# Redesigning an antibody Fv against a DUF5666 domain

The target is a DUF5666 domain-containing protein from a Vulcanimicrobiota bacterium.

Target sequence: MKRSFFLLSAMLALAPSALWAHPSHTLSFSGRLVGIHYQQPSIDVRVGAKTLEVRVTPNTSIQRSGVFATLASLRLGDRVEVLAARSGKMLVAQSISAH

Starting antibody, heavy and light variable domains: VH: QVQLQQSDAELVKPGASVKISCKASGYTLNNDDFHWVKQKPEQGLEWIGYINLLFDDIKYNEKFKGKATLTADKSSSTAYMQLNSLTSEDSAVYFCKMEMGPYWGQGTTLTVSS VL: DIVMTQSQKFMSTSLGNRVSVTCKASQNVRLFLAWFQQKPGQSPKTLIYSISRRASGVPDRFTGSGSGTDFTLTINNVQSEDLAEYFCQQDYSPPYTFGGGTKLEIK

Backbone model:
Amino acid sequence: MKRSFFLLSAMLALAPSALWAHPSHTLSFSGRLVGIHYQQPSIDVRVGAKTLEVRVTPNTSIQRSGVFATLASLRLGDRVEVLAARSGKMLVAQSISAH
Amino acid sequence: QVQLQQSDAELVKPGASVKISCKASGYTLNNDDFHWVKQKPEQGLEWIGYINLLFDDIKYNEKFKGKATLTADKSSSTAYMQLNSLTSEDSAVYFCKMEMGPYWGQGTTLTVSS
Amino acid sequence: DIVMTQSQKFMSTSLGNRVSVTCKASQNVRLFLAWFQQKPGQSPKTLIYSISRRASGVPDRFTGSGSGTDFTLTINNVQSEDLAEYFCQQDYSPPYTFGGGTKLEIK
Repeated sequence: MKRSFFLLSAMLALAPSALWAHPSHTLSFSGRLVGIHYQQPSIDVRVGAKTLEVRVTPNTSIQRSGVFATLASLRLGDRVEVLAARSGKMLVAQSISAH
Repeated sequence: QVQLQQSDAELVKPGASVKISCKASGYTLNNDDFHWVKQKPEQGLEWIGYINLLFDDIKYNEKFKGKATLTADKSSSTAYMQLNSLTSEDSAVYFCKMEMGPYWGQGTTLTVSS
Repeated sequence: DIVMTQSQKFMSTSLGNRVSVTCKASQNVRLFLAWFQQKPGQSPKTLIYSISRRASGVPDRFTGSGSGTDFTLTINNVQSEDLAEYFCQQDYSPPYTFGGGTKLEIK
């Protein structure tokens, strides 16, 4: 699903921007990393008593302790700051900073 | 650097209400959960509740429902806790803290005395 | 409510020693265990979150360990500034309860 869609999106980088333009809200929030789903890919972030799923894309900037990293570097229990775009019911990470 | 500055100590009479503030600097209030904690000299720490404005999420310890009301003003980056129907059992130091990181407010001492 | 128990109320040690503060939860709290330090006359400070993760600015001589229901805060090479009370807290399930505290004295 995401690998094929993601490659197609990259190959269409020169296509009309309207296909990729979203009326979206950008959210910044902090929480605890409680799940990592490599096949999606996505993460689960606990915020208060709620758990949010956040999708990860190849455009997602990931840092761990101030150093650029990949999804594989994240560990359950990390404190994370997430900048995400809301697209319908879905949150898509623009950046993830873990500690 | 984030700092949490709480309002000054209060001396009030039984039955009154008080509103304790916690002003965040260097941080926006809706990015994190803000917790309130009670500490009495002879007793340990008690969690009162949290507020998160981004998700409209407020959670109370059942023990403090009806006693405490958590609110916030996003434009001033200030969280508030109102305590109602005060008795001597409410005399304590009250702290605010962020969920993430080491940041606690300096504490607000409340003394309820006739 | 999840009861958090710190069986030792008071501990005494000497500079340079290693000390362990224990905390027991009445049920499994997963990774949702934190440690706080409160020096006399001060507000608490977060030392450890998620069992073993040090908060920003906390020296690496403080370590957290354990799992499920049994947790330990270890202070290596105890310094004079470590004179404080230490609290555990679970944040798995509301209300987010604290342990009763352990006061550390340094001879």

Structures and binding effects alike are computed here: plausible estimates from modelling, not laboratory results. Residues are numbered sequentially along each chain.

## 1. Heavy N31H, light Y49E, light Y96S

This design combines three substitutions: N31H in CDR-H1 of the heavy chain, and Y49E in the framework and Y96S in CDR-L3 of the light chain. It scores far below the starting design, which stays the best design so far. In the starting design, the backbone of heavy N31 hydrogen-bonds to target S30 and its side chain rests on target S28. Light Y49 lies against target R79 and hydrogen-bonds to the backbone of target H99, while light Y96 makes only slight contact with target G48 and A49. The model finds no reliable placement for the new design, so its contacts cannot explain the drop, and the three substitutions cannot be told apart.

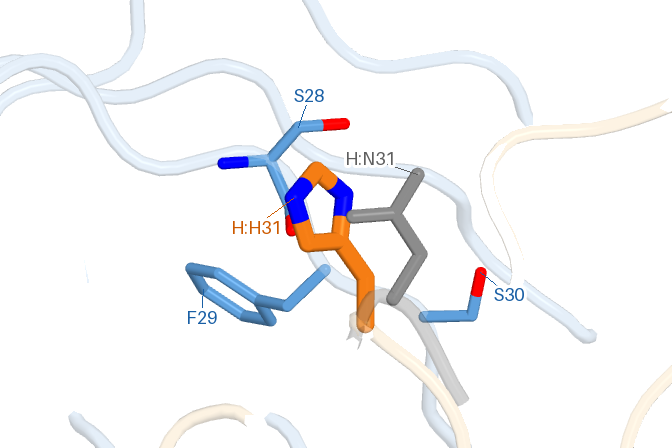
Heavy N31H near target S28, F29 and S30, with the variant laid onto the earlier design's pose; the old side chain is gray, the new one orange and the target blue. Dashes in these pictures mark polar contacts in a single prediction; the text goes by what most predictions agree on, which may be fewer bonds.

## 2. Heavy M100E, heavy P102D, light L31F

Two substitutions fall in CDR-H3, heavy M100E and P102D, and one in CDR-L1, light L31F. Together they are expected to enhance affinity, and all three are carried forward in the new best design so far. Heavy M100 had rested on target R79; E100 instead sits against target S30, with a like charge, target E81, nearby. Heavy P102 had no lasting contact, whereas D102 forms a salt bridge with target R79. Light F31 keeps L31's contacts with target L76 and G77 and adds V34. Placing acids near a target arginine probably helps, though the gain belongs to the trio and cannot be divided among them.

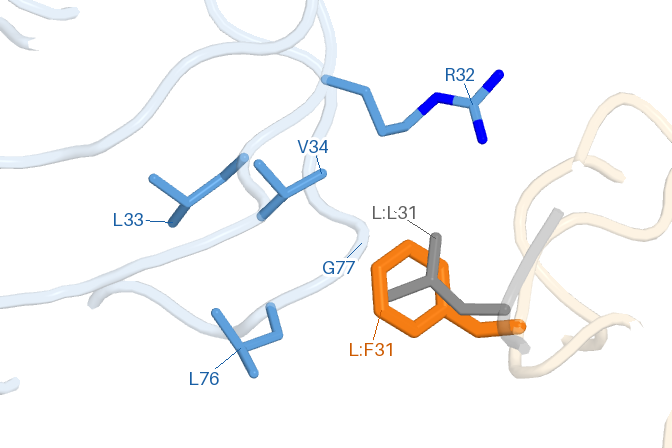
Light L31F beside target R32, L33, V34, L76 and G77.

## 3. Light R53M

A single substitution replaces an arginine in CDR-L2 with methionine. The design is expected to be a weaker binder and is set aside. Light R53 hydrogen-bonds to the backbone of target L76 and forms a salt bridge with target D78, despite having the like-charged target R64 close by. M53 touches target G77 and D78 but makes neither polar bond. The likely reason is that methionine is uncharged and cannot pair with the aspartate.

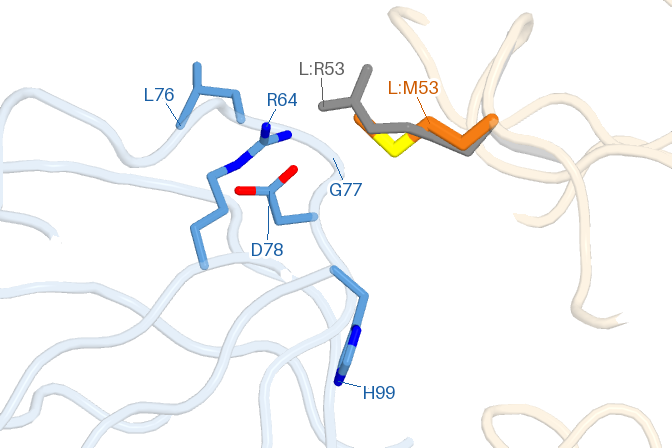
Light R53M near target R64, L76, G77, D78 and H99, with the old binder laid onto the new pose.

## 4. Heavy F55W, heavy D57Y, light R53Y

Here two CDR-H2 residues change, heavy F55W and D57Y, along with light R53Y in CDR-L2. The design is predicted to destabilize the complex severely, and none of it is kept. Before the change, heavy F55 covers target V47 and L52, heavy D57 lies against target K50, and light R53 holds target L76 and D78. No trustworthy pose emerges afterwards, so the replacement contacts are unknown. All three sites change at once, and the loss cannot be pinned on any one of them.

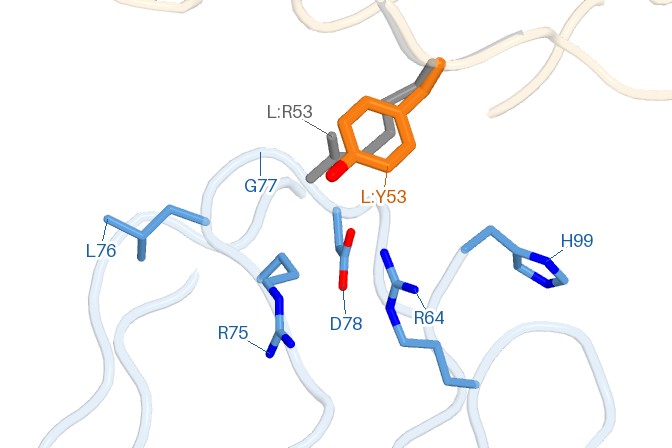
Light R53Y near target R64, R75, L76, G77, D78 and H99, with the variant laid onto the earlier design's pose.

## 5. Light D91E

This substitution in CDR-L3 swaps one acid for another that is one carbon longer. The design scores above its predecessor and becomes the best design so far, with light E91 carried forward. Light D91 had salt bridges with target R32 and R46, and its backbone hydrogen-bonded to R46. E91 keeps the backbone bond and the salt bridge with R32 but gives up the one with R46. Around it, light F32 now rests on target R32, and the backbone of light Y92 bonds to R46. The improvement may come from these neighboring contacts, since the substituted side chain itself gains none.

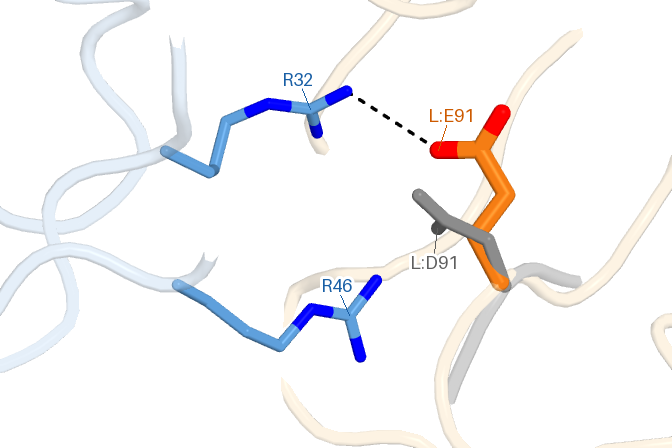
Light D91E facing target R32 and R46.

## 6. Heavy N30D, light R53K, light Y92K

The substitutions are heavy N30D in CDR-H1, light R53K in CDR-L2 and light Y92K in CDR-L3. This design is expected to reduce affinity, so the best design so far is unchanged. Heavy residue 30 makes only marginal contact with target S28 before and after. Light K53 keeps the salt bridge with target D78 but loses the hydrogen bond to the backbone of target L76. Light K92 retains the backbone bond to target R46, while light F32 no longer rests on target R32. Lysine matches arginine's charge but offers fewer hydrogen-bonding groups, which may contribute; the other two substitutions could matter as well.

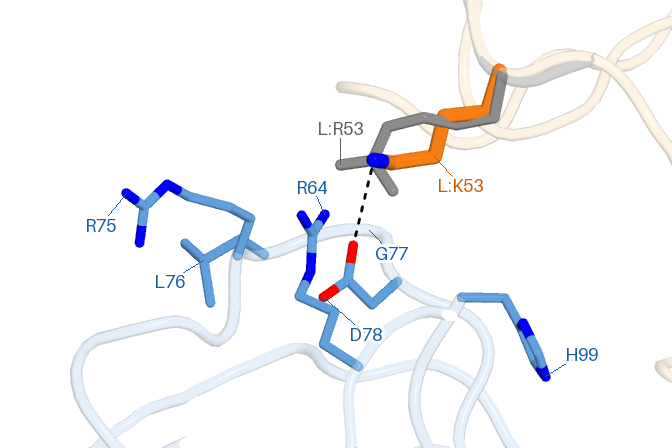
Light R53K near target R64, R75, L76, G77, D78 and H99.

## 7. Heavy N31Y, heavy E100W, light F31H

Three loops change: heavy N31Y in CDR-H1, heavy E100W in CDR-H3 and light F31H in CDR-L1. The result scores far below the best design so far and is dropped. In that best design, heavy E100 forms salt bridges with target R32 and R79, the backbone of heavy N31 bonds to target S30, and light F31 covers target V34, L76 and G77. The new design has no dependable pose. Tryptophan cannot replace glutamate's charge beside two arginines, a plausible part of the loss, but the three effects remain entangled.

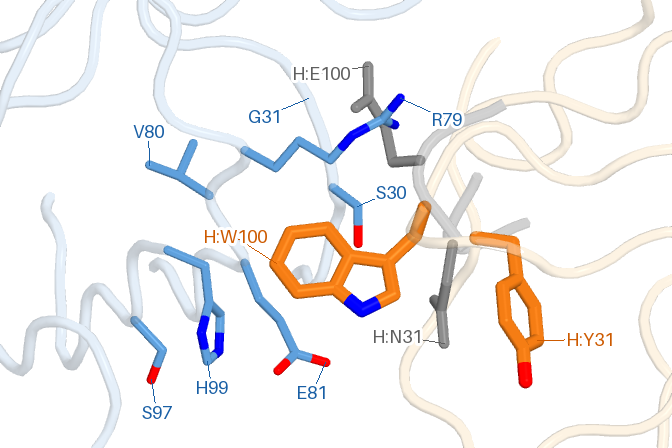
Heavy E100W and heavy N31Y near target S30, G31, R79, V80, E81, S97 and H99.

## 8. Heavy D57G

This substitution strips the side chain from a CDR-H2 aspartate. The design is expected to be a weaker binder, and D57 stays. Heavy D57 lies against target K50, and G57 has no lasting contact with the target. An acid beside a lysine is a favorable pairing of charges, and glycine has nothing to offer in its place, which probably explains the decline.

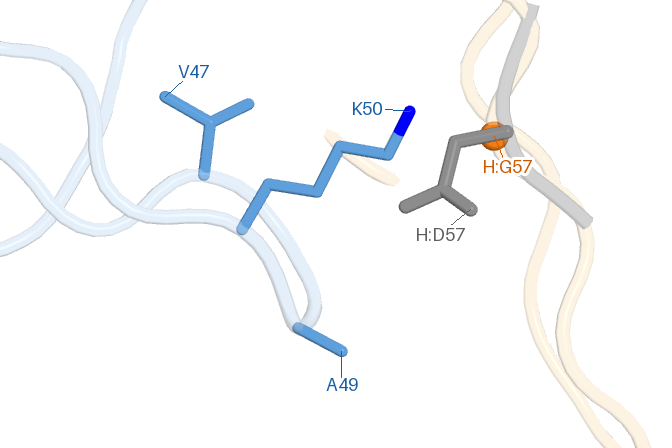
Heavy D57G near target V47, A49 and K50.

## 9. Heavy D33E, heavy N52Q, heavy G101S

All three substitutions are in the heavy chain: D33E in CDR-H1, N52Q in CDR-H2 and G101S in CDR-H3. The design scores level with the best design so far, which is retained. E33 preserves D33's hydrogen bond to the backbone of target G48, Q52 rests more firmly on target V47 than N52 did, and S101 only grazes target R79. Elsewhere, heavy F55 trades target F29 for K50, heavy E100 reaches target R32, and heavy N31 loses its bonds to target S30. Gains and losses may simply offset each other.

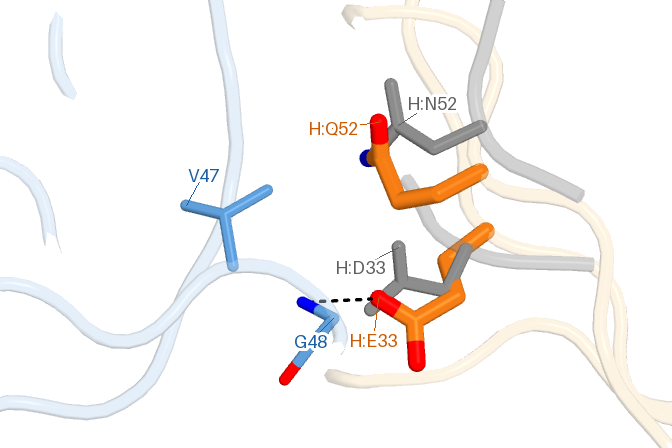
Heavy D33E and heavy N52Q near target V47 and G48.

## 10. Heavy N30Y, heavy N52Q, light F31L

This design joins heavy N30Y in CDR-H1, heavy N52Q in CDR-H2 and light F31L in CDR-L1. It is predicted to destabilize the complex and is not kept. Heavy Y30 loses even N30's slight contact with target S28, while Q52 again rests on target V47. Light L31 touches only target L76, where F31 also reached V34 and G77. Heavy N31 loses its bonds to target S30, and heavy F55 leaves target F29. The smaller leucine side chain may account for some of the decline, but this combination does not isolate it.

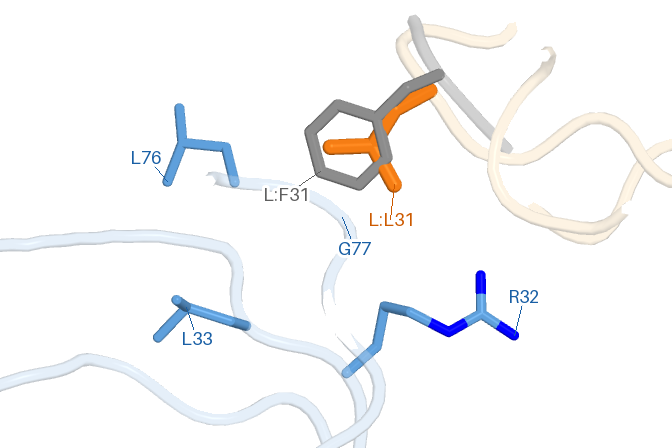
Light F31L near target R32, L33, L76 and G77, with the old binder laid onto the new pose.

## 11. Heavy N30D, heavy D33E, light R53Y

Two CDR-H1 substitutions, heavy N30D and D33E, accompany light R53Y in CDR-L2. The design is expected to reduce affinity sharply, so nothing carries over. Heavy E33 still bonds to the backbone of target G48, and D30 has no lasting contact. Light Y53 rests on target G77 and hydrogen-bonds to target D78, but the salt bridge and the bond to L76's backbone are gone. An uncharged tyrosine is probably a poor substitute for arginine beside D78, though the shared blame cannot be apportioned.

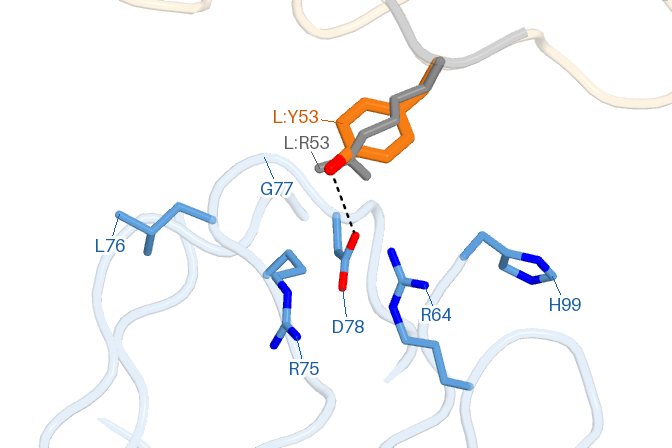
Light R53Y near target R64, R75, L76, G77, D78 and H99.

## 12. Light Y49I

One framework tyrosine in the light chain becomes isoleucine. The design scores far below the best design so far, and Y49 remains. I49 still rests on target R79, and on R32 too, but the hydrogen bond to the backbone of target H99 disappears. Heavy E100 also loses its salt bridge with target R32. Isoleucine's side chain has no polar group with which to replace the lost hydrogen bond, a likely contributor to the large drop.

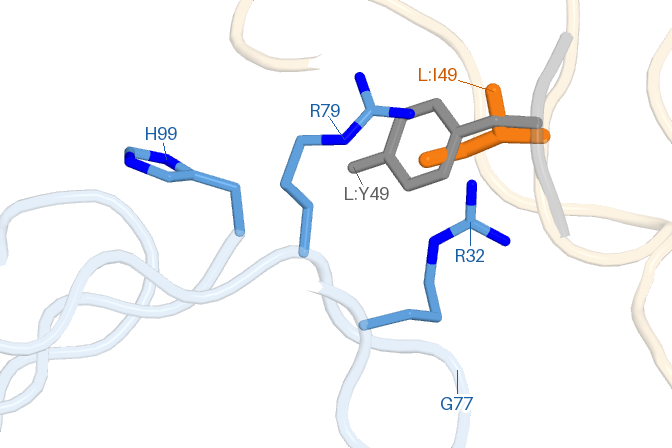
Light Y49I near target R32, G77, R79 and H99.

## 13. Light F31L

This substitution stands alone, returning light residue 31 in CDR-L1 to the leucine of the starting antibody. The design is expected to be a weaker binder, and F31 is retained. F31 covers target V34, L76 and G77; L31 keeps only L76. The larger aromatic ring probably buries more of this patch.

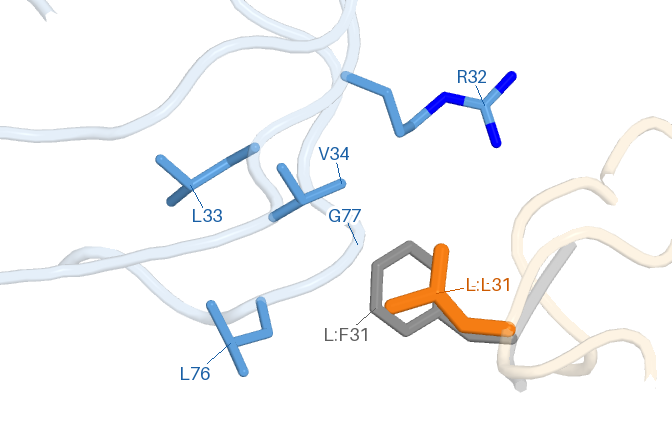
Light F31L near target R32, L33, V34, L76 and G77.

## 14. Heavy D57N, light Y49W, light R53G

The substitutions are heavy D57N in CDR-H2, light Y49W in the framework and light R53G in CDR-L2. Together they are predicted to destabilize the complex strongly, and all are discarded. They replace the residues that meet target K50, target R79 and H99, and target L76 and D78, respectively. With no reliable pose for the new design, the contacts cannot show which loss matters most.

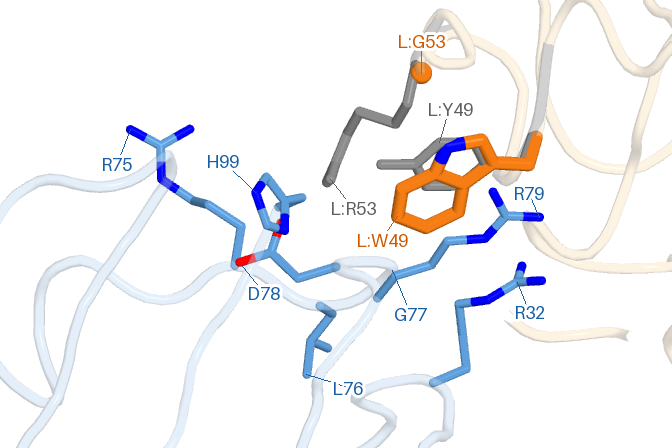
Light Y49W and light R53G near target R32, R75, L76, G77, D78, R79 and H99, with the variant laid onto the earlier design's pose.

## 15. Heavy F55Y

A CDR-H2 phenylalanine gains a hydroxyl group. The design scores below the best design so far, and F55 stays. F55 covers target F29, V47 and L52, whereas Y55 keeps L52, turns to K50 and loses the other two. Heavy N31 also exchanges its bonds to target S30 for one to the backbone of S28. Tyrosine's added polarity probably suits this hydrophobic patch less well.

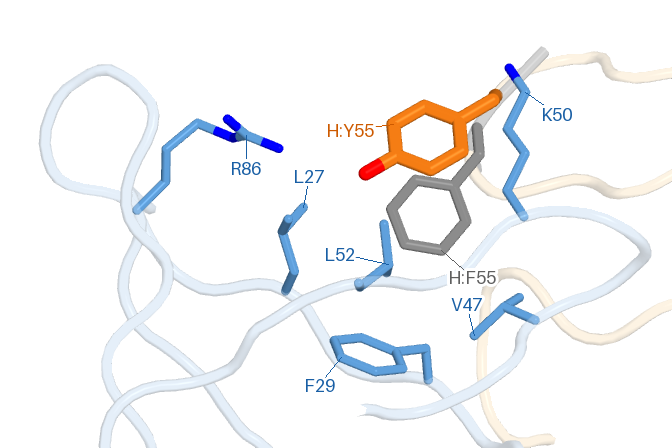
Heavy F55Y near target L27, F29, V47, K50, L52 and R86.

## The final design

The best design overall is the one from trial 5, which carries heavy M100E, heavy P102D, light L31F and light D91E. It is predicted to bind more strongly than the starting antibody.

Final antibody, heavy and light variable domains: VH: QVQLQQSDAELVKPGASVKISCKASGYTLNNDDFHWVKQKPEQGLEWIGYINLLFDDIKYNEKFKGKATLTADKSSSTAYMQLNSLTSEDSAVYFCKMEEGDYWGQGTTLTVSS VL: DIVMTQSQKFMSTSLGNRVSVTCKASQNVRFFLAWFQQKPGQSPKTLIYSISRRASGVPDRFTGSGSGTDFTLTINNVQSEDLAEYFCQQEYSPPYTFGGGTKLEIK

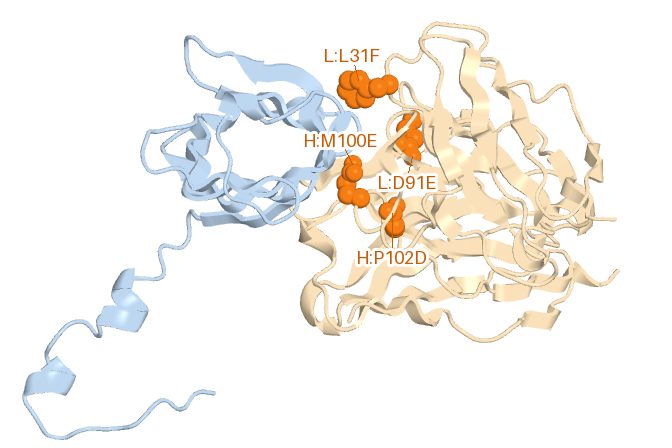
The whole final complex, with the target pale blue, the binder pale orange and the side chains that differ from the start shown as orange spheres.

## What this target wants from a binder

The predictions favor acids facing the target's arginines and lysine. Light E91 is preferred to aspartate opposite R32, and heavy D57 to glycine beside K50. Heavy E100 and D102 suit R32 and R79, although their benefit was only seen jointly with light L31F.

Light R53 should stay arginine: methionine alone is worse, and designs containing lysine, tyrosine or glycine there also fall, though always alongside other substitutions. Light Y49 should stay tyrosine, since isoleucine alone costs a great deal.

The hydrophobic patches favor phenylalanine, at light 31 over V34, L76 and G77, and at heavy 55 over F29, V47 and L52. Leucine at the first and tyrosine at the second are each worse alone.

Heavy N31 is best left alone, but with doubt, because its replacements were tested only in combinations. Heavy D33E and N52Q look tolerable together with G101S, without evident gain. Above all, the predictions advise against removing charge beside D78 or K50, or giving up the tyrosine that bonds to H99's backbone.